Notebook: minibinder variants against Glutaredoxin 4

Target, Glutaredoxin 4 from Mesangiospermae (possibly one domain of the protein): MLGHSANEPDTHDDFKPTNKLENSGLTLKDLVEQDVKDNRVMLYMKGVPDLPQCGFSSLAVRVLKQYNVPLGARNILEDPELKSAVKAFSHWPTFPQIFIKGEFIGGSDIILNMHQTGELKEKLQDISANQEKSE

Starting binder, a minibinder of 78 residues: GLESLFEKLLELYRENGGDMKKVIREGRKLAENEKDEFDAEQFKDFLNSLDPDDDYSEAELLRRMKIFMRVMMYMLNQ

Here is the predicted structure of the unmutated complex.
């Protein structure tokens, strides 16, 4: 299953030359689009989930981990161009930035509010249920 | 305390016309001079959450300070 045009869901190309294009903001827009498509929960943060570099990012990780869902993540401190591309993609000026099923959800304050109201549980429960059903 | 550091940071913001590079740089000096290690660490953590290249309005900066206090209190109770 590889990138395809009009008949896409299947893959029939073995070649993936994406590394040549990742030095530009346009290339990084494609990377961000692929990240949020490939990861049902995607987090852009300061640091990495095992070592967050600010309390806002640490909160996002701690909250999301309570739901036992696969978590994709990228550290925007390592790549200023990625930082700019994610801001442009989401139209949101601060980090962390959380995407669920390809949709921008918000940052730390929004994810905490959703956690406390039960909305986050509802948004993530089919992801957790998929894990359970595969047993 | 940490509230006093935030008040001083707002004064730096106003004095520097919202120039976040200067605000963050001067804010780090406030943290270096703070005797309470916990307050200094939390204030540095807040400064690290800011982007020096962004234009923050005063309302946005104050909102982030309030959210940071809420996040910090949540994390301390876990």
């Amino acid at each position: 299953m590889l990138g395809h045009s009009a008949n896409e869901p299947d893959t029939h190309d073995d070649f993936k030359p994406t590394n040549k294009l990742e030095n530009s903001g346009l290339t990084l827009k494609d990377l961000v689009e692929q990240d949020v498509k490939d990861n049902r929960v995607m987090l852009y943060m300061k640091g990495v989930p095992d070592l967050p570099q600010c309390g806002f990012s640490s909160l996002a990780v701690r909250v999301l981990k309570q739901y036992n869902v696969p978590l994709g993540a990228r550290n925007i401190l390592e790549d200023p161009e990625l930082k700019s591309a994610v801001k442009a993609f989401s139209h949101w000026p601060t980090f962390p930035q959380i995407f669920i099923k390809g949709e921008f959800i918000g940052g730390s304050d929004i994810i905490l509010n959703m956690h406390q109201t039960g909305e986050l549980k509802e948004k993530l429960q089919d992801i957790s249920a998929n894990q359970e059903k595969s047993e | 305390g940490l509230e006093s550091l935030f008040e001083k940071l707002l004064e730096l913001y106003r004095e520097n016309g919202g120039d976040m590079k200067k605000v963050i740089r001067e804010g780090r000096k406030l943290a270096e001079n703070e005797k309470d290690e916990f307050d200094a660490e939390q204030f540095k953590d807040f400064l690290n959450s800011l982007d020096p290249d962004d234009d923050y309005s005063e309302a946005e900066l104050l909102r982030r300070m309030k959210i940071f206090m809420r996040v910090m209190m949540y994390m301390l109770n876990q």

Every structure and every effect described here was computed by a model, and none has been checked at the bench.

1. The first variant carried p.Ser49Gly, in helix 3 of the binder. In the starting design, the backbone of Ser49 hydrogen-bonded to the target's Lys46, while its side chain rested against the target's Cys54 and Phe56. Predicted affinity rose by a large margin, and the variant became the best design so far. Gly49 kept the backbone hydrogen bond to Lys46 but, having no side chain, gave up the contacts with Cys54 and Phe56. Nearby, the binder's Asn48 gained a side-chain hydrogen bond to the backbone of the target's Gln53 and a contact with Cys54. Asp45 shifted from Cys54 to Gly55, losing its hydrogen bond to the Gly55 backbone. The smaller residue probably left its neighbors more room to settle against the target.

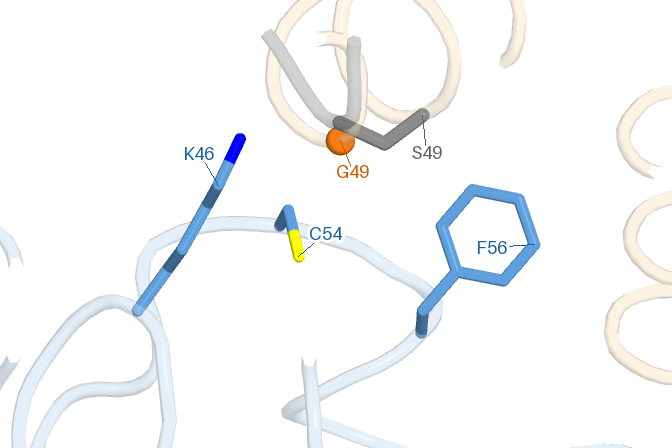
p.Ser49Gly near the target's Lys46, Cys54 and Phe56, with the old side chain in gray, the new residue in orange and the target's residues in blue. Dashes in these pictures mark polar contacts in a single prediction; the text follows the consensus of the predictions, so the two can differ.

2. The next mutation, p.Asp54Tyr, lay in the loop between helices 3 and 4. Asp54 had formed a salt bridge with the target's Lys87, its negative charge meeting a positive one. The change is predicted to be strongly harmful, so Asp54 was kept. The model could not place the new tyrosine reliably, and its contacts cannot be described. A likely factor is charge: tyrosine is normally neutral and cannot replace a salt bridge to lysine.

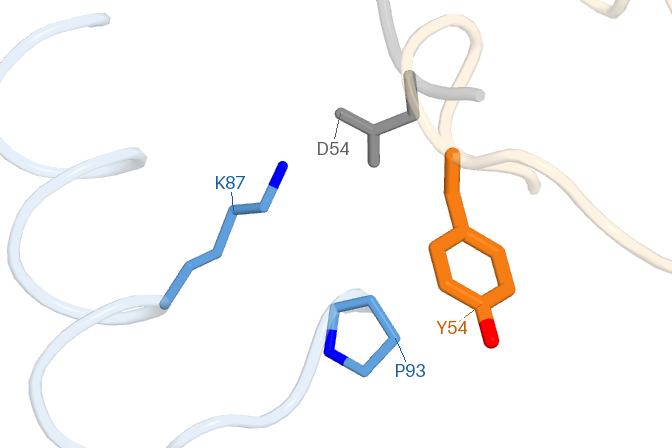
p.Asp54Tyr beside the target's Lys87 and Pro93.

3. This variant combined p.Asp45Ser in helix 3 with p.Leu50Tyr in the loop that follows. Asp45 had been sitting against the target's Gly55, and the backbone of Leu50 had hydrogen-bonded to the target's Lys46. Predicted affinity fell steeply, and neither mutation was carried forward. No dependable arrangement emerged for either new residue. Serine is smaller than aspartate and lacks its charge, which may have weakened the fit at Gly55, but tyrosine arrived at the same time and the two effects cannot be separated.

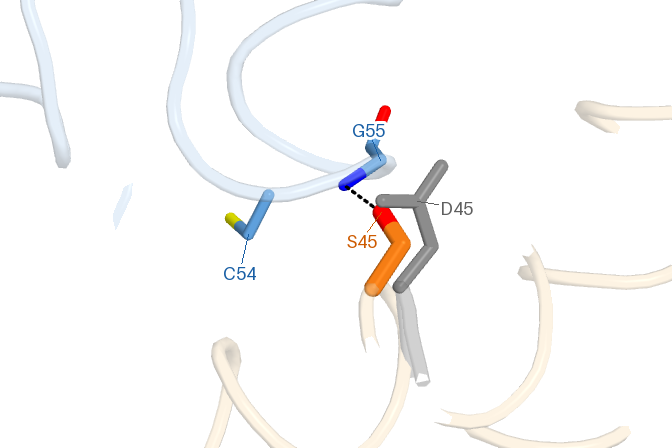
p.Asp45Ser beside the target's Cys54 and Gly55.

4. Two charged positions were changed together: p.Asp54Ala in the loop and p.Arg64Lys in helix 4. Asp54 held its salt bridge with the target's Lys87, and Arg64 lay against the target's Phe56 and Thr94. The pair is predicted to be very harmful, and the best design so far kept both original residues. Neither replacement could be positioned with confidence. Alanine has no charge with which to hold Lys87, a probable part of the loss. How much the lysine at 64 contributed is unknown.

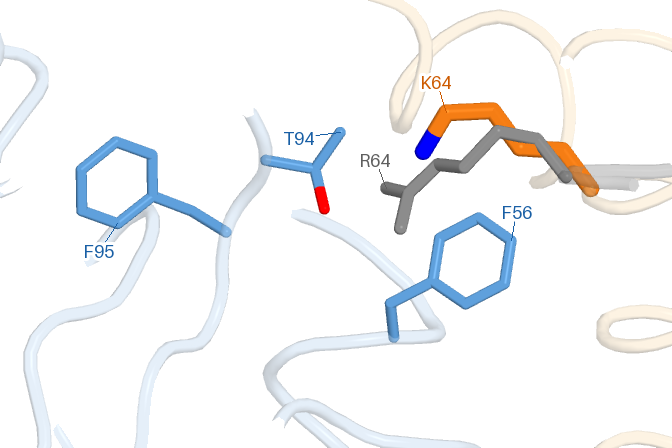
p.Arg64Lys near the target's Phe56, Thr94 and Phe95.

5. Farther along helix 4, the mutation was p.Arg70His. Arg70 had rested on the target's Leu112 and hydrogen-bonded to the target's Asn113. With histidine there, predicted affinity fell by a wide margin, and the arginine stayed. The model offered no clear view of how His70 would meet the target. Histidine is shorter than arginine, so it may not have reached the same partners.

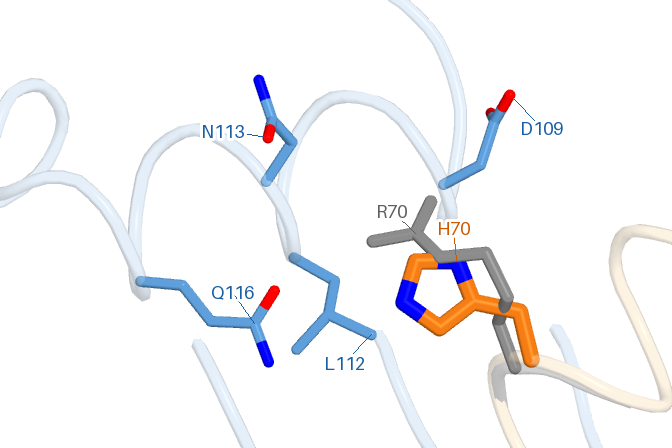
p.Arg70His near the target's Asp109, Leu112, Asn113 and Gln116.

6. The variant p.Met75Leu exchanged one hydrophobic residue for another near the end of helix 4. Met75 had touched the target's Leu59 and Arg62. Despite the modest change, it is predicted to be strongly harmful and was set aside. This time the contacts could be read: Leu75 still met Arg62 but no longer Leu59. Away from the mutation, Asn48 lost both its hydrogen bond to the Gln53 backbone and its contact with Cys54, while Asp45 moved off Gly55 but regained a hydrogen bond to that residue's backbone. Leucine is branched where methionine is long and flexible, which may account for the lost contact with Leu59. The contacts do not fully explain so large a drop.

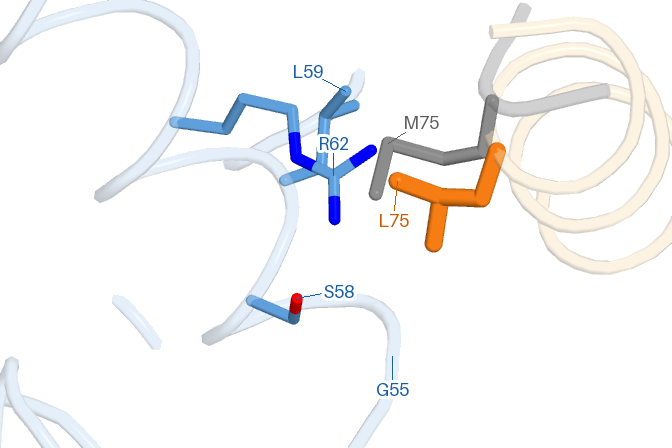
p.Met75Leu near the target's Gly55, Ser58, Leu59 and Arg62.

7. In the loop, p.Asp51Trp replaced a small acid with a large aromatic residue. Asp51 had formed salt bridges with two target lysines, Lys83 and Lys87. Predicted affinity dropped heavily, and Asp51 remained in the best design so far. Where the tryptophan would sit is uncertain. Since its side chain is uncharged, it could not have kept either salt bridge, and this probably mattered.

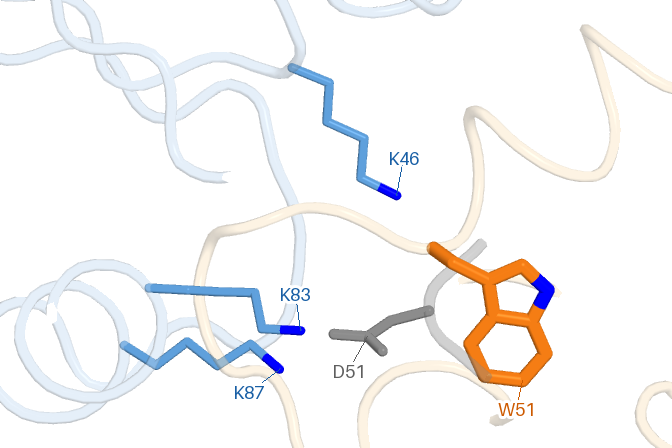
p.Asp51Trp, laid onto the earlier design's pose, near the target's Lys46, Lys83 and Lys87.

8. Here p.Asp45Arg was tried alone, reversing the charge at a helix 3 position that rested against the target's Gly55. The mutation is predicted to be severely harmful, and aspartate was retained. The modelled interface was too uncertain for any contact of Arg45 to be trusted. Arginine is much larger than aspartate as well as opposite in charge, so it may not have fitted in the same space.

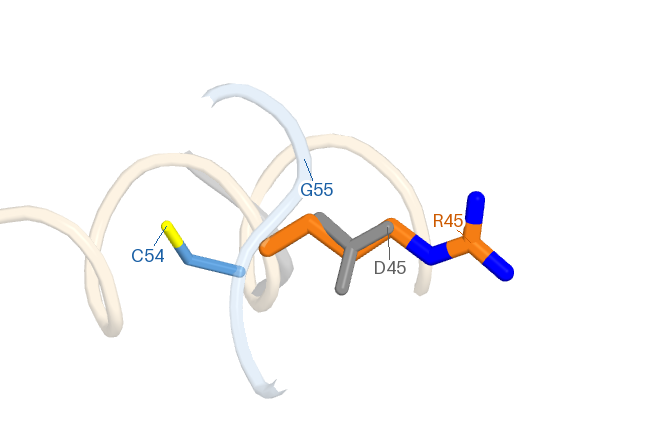
p.Asp45Arg, laid onto the earlier design's pose, near the target's Cys54 and Gly55.

9. This variant joined p.Ala40Ser in helix 3 to p.Ile67Glu in helix 4. Ala40 had no lasting contact with the target, whereas Ile67 lay against the target's Phe56 and Asp109. Together the mutations are predicted to be helpful, a plain gain though not a dramatic one, and both were carried into the best design so far. Ser40 still had no steady contact. Glu67 kept its place against Phe56 and Asp109 and added a side-chain hydrogen bond to the backbone of Asp109, something isoleucine cannot do; this may explain part of the gain. Elsewhere, the binder's Asp51 gained a salt bridge with the target's Lys46, and Arg70 lost its hydrogen bond to Asn113. The two mutations were not tested apart, so neither can claim the improvement.

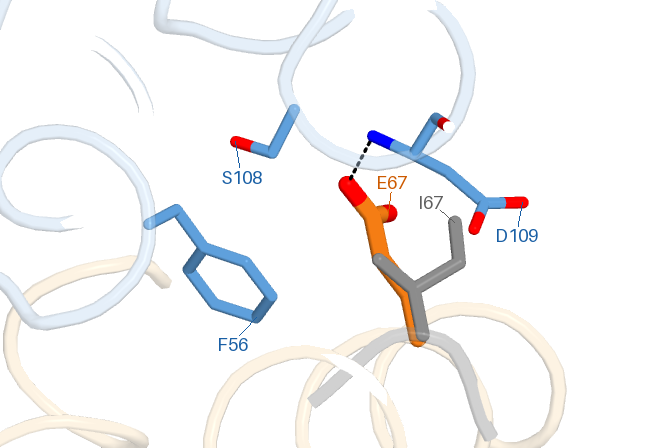
p.Ile67Glu near the target's Phe56, Ser108 and Asp109.

10. The pair p.Gly49Ser and p.Leu50Met changed neighboring residues where helix 3 runs into the loop. The backbones of both Gly49 and Leu50 had hydrogen-bonded to the target's Lys46. Predicted affinity fell sharply, and the best design so far kept glycine and leucine. Ser49 held the backbone bond and again touched Cys54 and Phe56, but Met50 had only a faint contact with Lys46. Asp45 came away from Gly55, Asn48 lost its hydrogen bond to the Gln53 backbone, and Asp51 lost its salt bridge with Lys46. A side chain at 49 may crowd these neighbors, which would agree with the first variant, although the methionine could also be responsible.

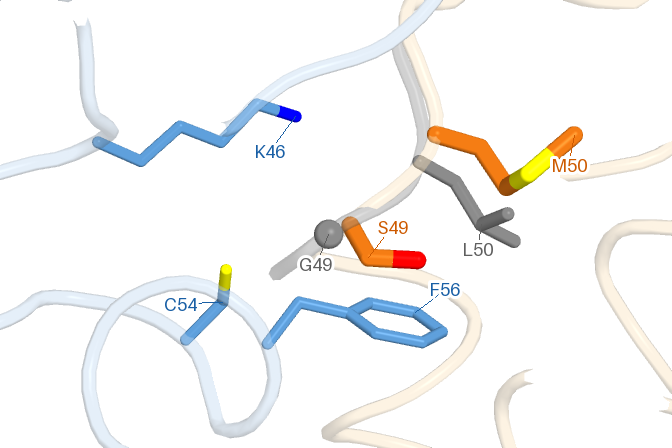
p.Gly49Ser and p.Leu50Met near the target's Lys46, Cys54 and Phe56.

11. Two helix 3 residues were altered at once by p.Asp45His and p.Asn48Thr. Asp45 rested on the target's Gly55 and shared a backbone-to-backbone hydrogen bond with it. Asn48 touched Cys54, used its backbone to bond to Lys46, and used its side chain to bond to the backbone of Gln53. The combination is predicted to be highly harmful, and neither mutation was kept. The new contacts could not be resolved. Threonine lacks the amide group of asparagine, so the side-chain bond to Gln53 may have been hard to replace, but histidine at 45 is an equally possible cause.

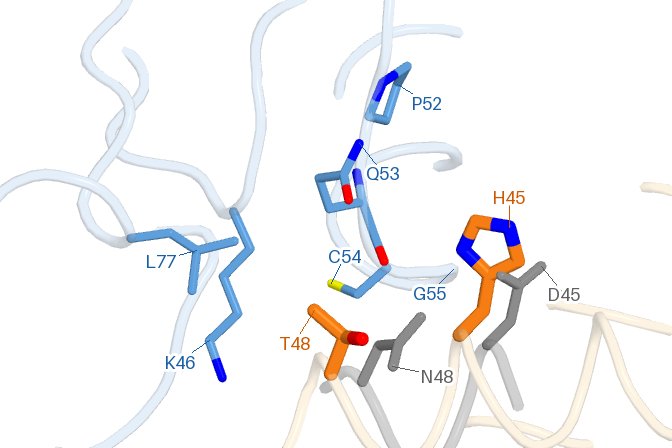
p.Asp45His and p.Asn48Thr near the target's Lys46, Gln53, Cys54 and Gly55.

12. Next, p.Asp45Met in helix 3 was paired with p.Arg64Thr in helix 4. Asp45 had the same contacts with Gly55 as before. Arg64 lay against Phe56 and Thr94, and its side chain hydrogen-bonded to the backbone of the target's Phe95. Predicted affinity declined greatly, leaving the best design so far unchanged. Neither new side chain could be located reliably. Threonine is far shorter than arginine and probably could not span the same contacts; the share due to methionine is unknown.

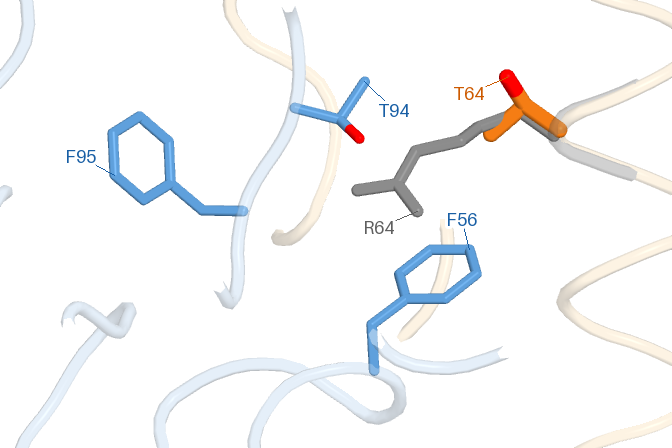
p.Arg64Thr, laid onto the earlier design's pose, near the target's Phe56, Thr94 and Phe95.

13. In helix 4, p.Arg64Lys was combined with p.Glu67Arg. Arg64 reached Phe56, Thr94 and the backbone of Phe95, while Glu67 lay on Phe56 and Asp109 and hydrogen-bonded to the Asp109 backbone. The pair is predicted to be very damaging, and both original residues stayed. With the new pose unsettled, the contacts do not explain the result. Charge alone does not either, since an arginine at 67 might have been expected to suit the acidic Asp109.

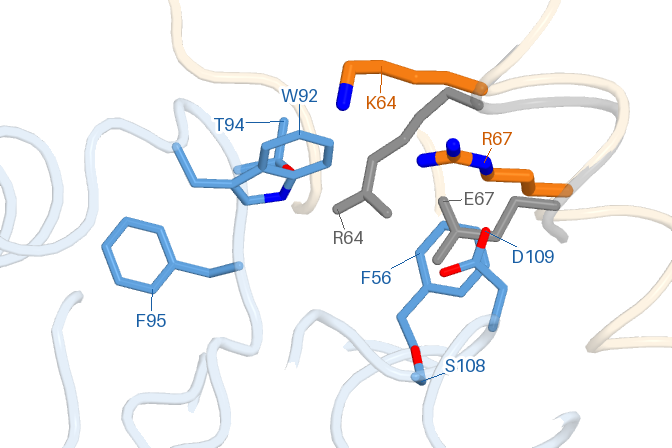
p.Arg64Lys and p.Glu67Arg near the target's Phe56, Thr94, Phe95 and Asp109.

14. Another helix 4 pair was p.Arg64His with p.Tyr74Phe. Arg64 had the contacts just described. Tyr74 lay among the target's Leu59, Val63, Leu112 and His115, with hydrogen bonds to Gln66 and His115. Predicted affinity fell a long way, and the variant was not adopted. Its contacts remained unclear. Phenylalanine keeps the aromatic ring but lacks the hydroxyl group, so it could not make Tyr74's side-chain hydrogen bonds. That may have contributed, alongside any effect of histidine at 64.

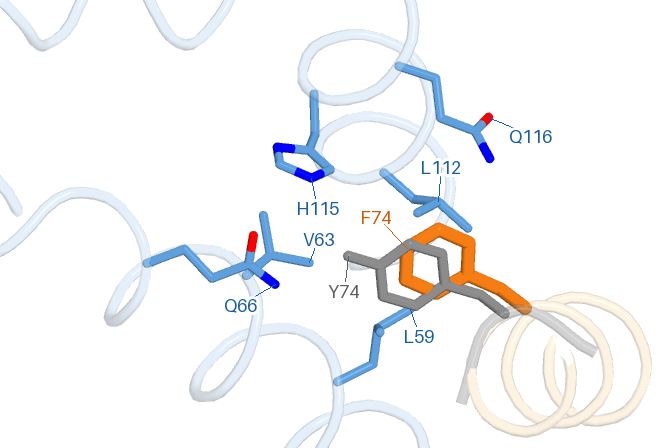
p.Tyr74Phe near the target's Leu59, Val63, Gln66, Leu112 and His115.

15. This variant brought two acids into the region around the end of helix 3: p.Phe46Glu and p.Leu50Asp. Phe46 had rested on the target's Phe56, and the Leu50 backbone had bonded to Lys46. The double change is predicted to be extremely harmful, so phenylalanine and leucine were kept. No contact of either acid could be assigned. A charged glutamate is a poor substitute for an aromatic ring against Phe56, a likely but unisolated part of the loss.

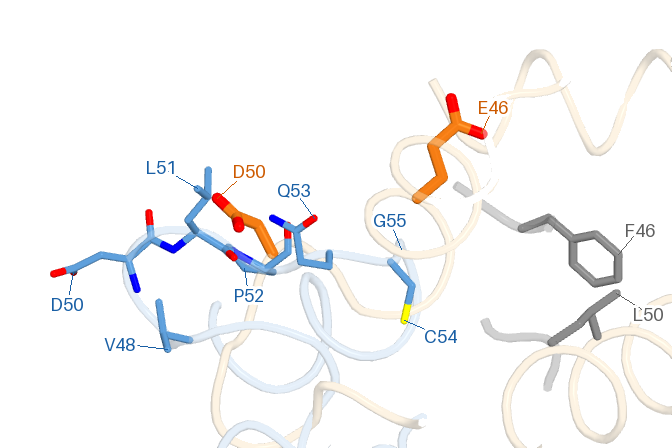
p.Phe46Glu and p.Leu50Asp, laid onto the earlier design's pose, near the target's Gln53, Cys54 and Gly55.

16. The last variant placed glutamine at two positions, p.Leu50Gln in the loop and p.Tyr74Gln in helix 4. Leu50 made its backbone bond to Lys46, and Tyr74 had both its hydrophobic surroundings and its hydrogen bonds to Gln66 and His115. Predicted affinity again dropped heavily, and neither mutation was retained. The model left the new contacts undetermined. Glutamine is polar but has no aromatic ring to fill the space among Leu59, Val63 and Leu112, which may be part of the reason.

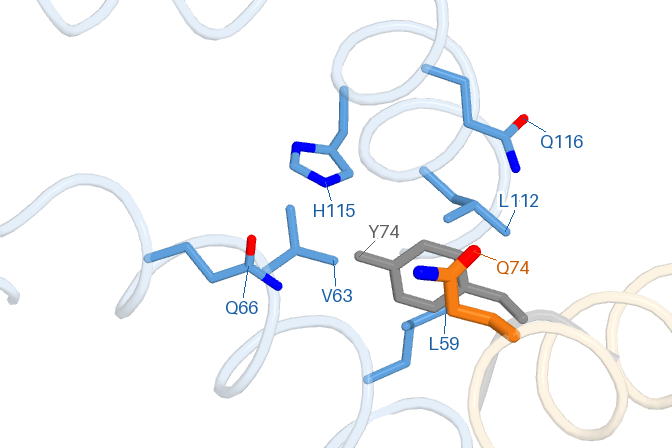
p.Tyr74Gln near the target's Leu59, Val63, Gln66, Leu112 and His115.

The best design overall was the variant from the ninth trial, carrying p.Ala40Ser, p.Ser49Gly and p.Ile67Glu. Its predicted affinity was far above that of the starting design.

Final binder: GLESLFEKLLELYRENGGDMKKVIREGRKLAENEKDEFDSEQFKDFLNGLDPDDDYSEAELLRRMKEFMRVMMYMLNQ

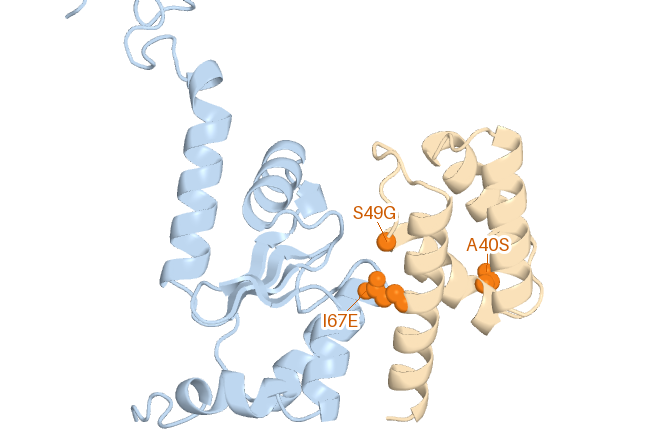
The whole final complex, with the target in pale blue, the binder in pale orange and the side chains that differ from the start as orange spheres.

What the predictions favor for this target is a compact turn at the end of helix 3, followed by a helix 4 that combines hydrophobic and polar contacts. Glycine at 49 is the best-supported choice: it was strongly favored when tested alone, and restoring serine, together with a change at 50, was strongly disfavored. Beside it, Asn48 reaches the Gln53 backbone. Asp45 fits closely against Gly55; arginine failed there alone, and serine, histidine and methionine failed in pairs. Leu50 meets Lys46 through its backbone, yet all four replacements, each tested in company, accompanied large losses.

The target's lysines call for acids. Asp51 and Asp54 should remain negatively charged to meet Lys46 and Lys87, and large uncharged aromatics are best avoided at both positions.

Phe56, Leu59 and Leu112 favor hydrophobic or aromatic partners. Phe46 and Phe68 lie against Phe56, Val71 against Leu59, and Met75 against Leu59 and Arg62; even leucine was a poor substitute for that methionine. Tyr74 appears to need both its ring and its hydroxyl group, though each replacement came with a second mutation. Arg64 looks important for Phe56, Thr94 and the Phe95 backbone, but lysine, threonine and histidine were never tested there alone. Arg70, which forms a salt bridge with Asp109 in the final model, should not become histidine. Glutamate at 67 is favored over isoleucine, with the doubt that serine at 40 arrived alongside it.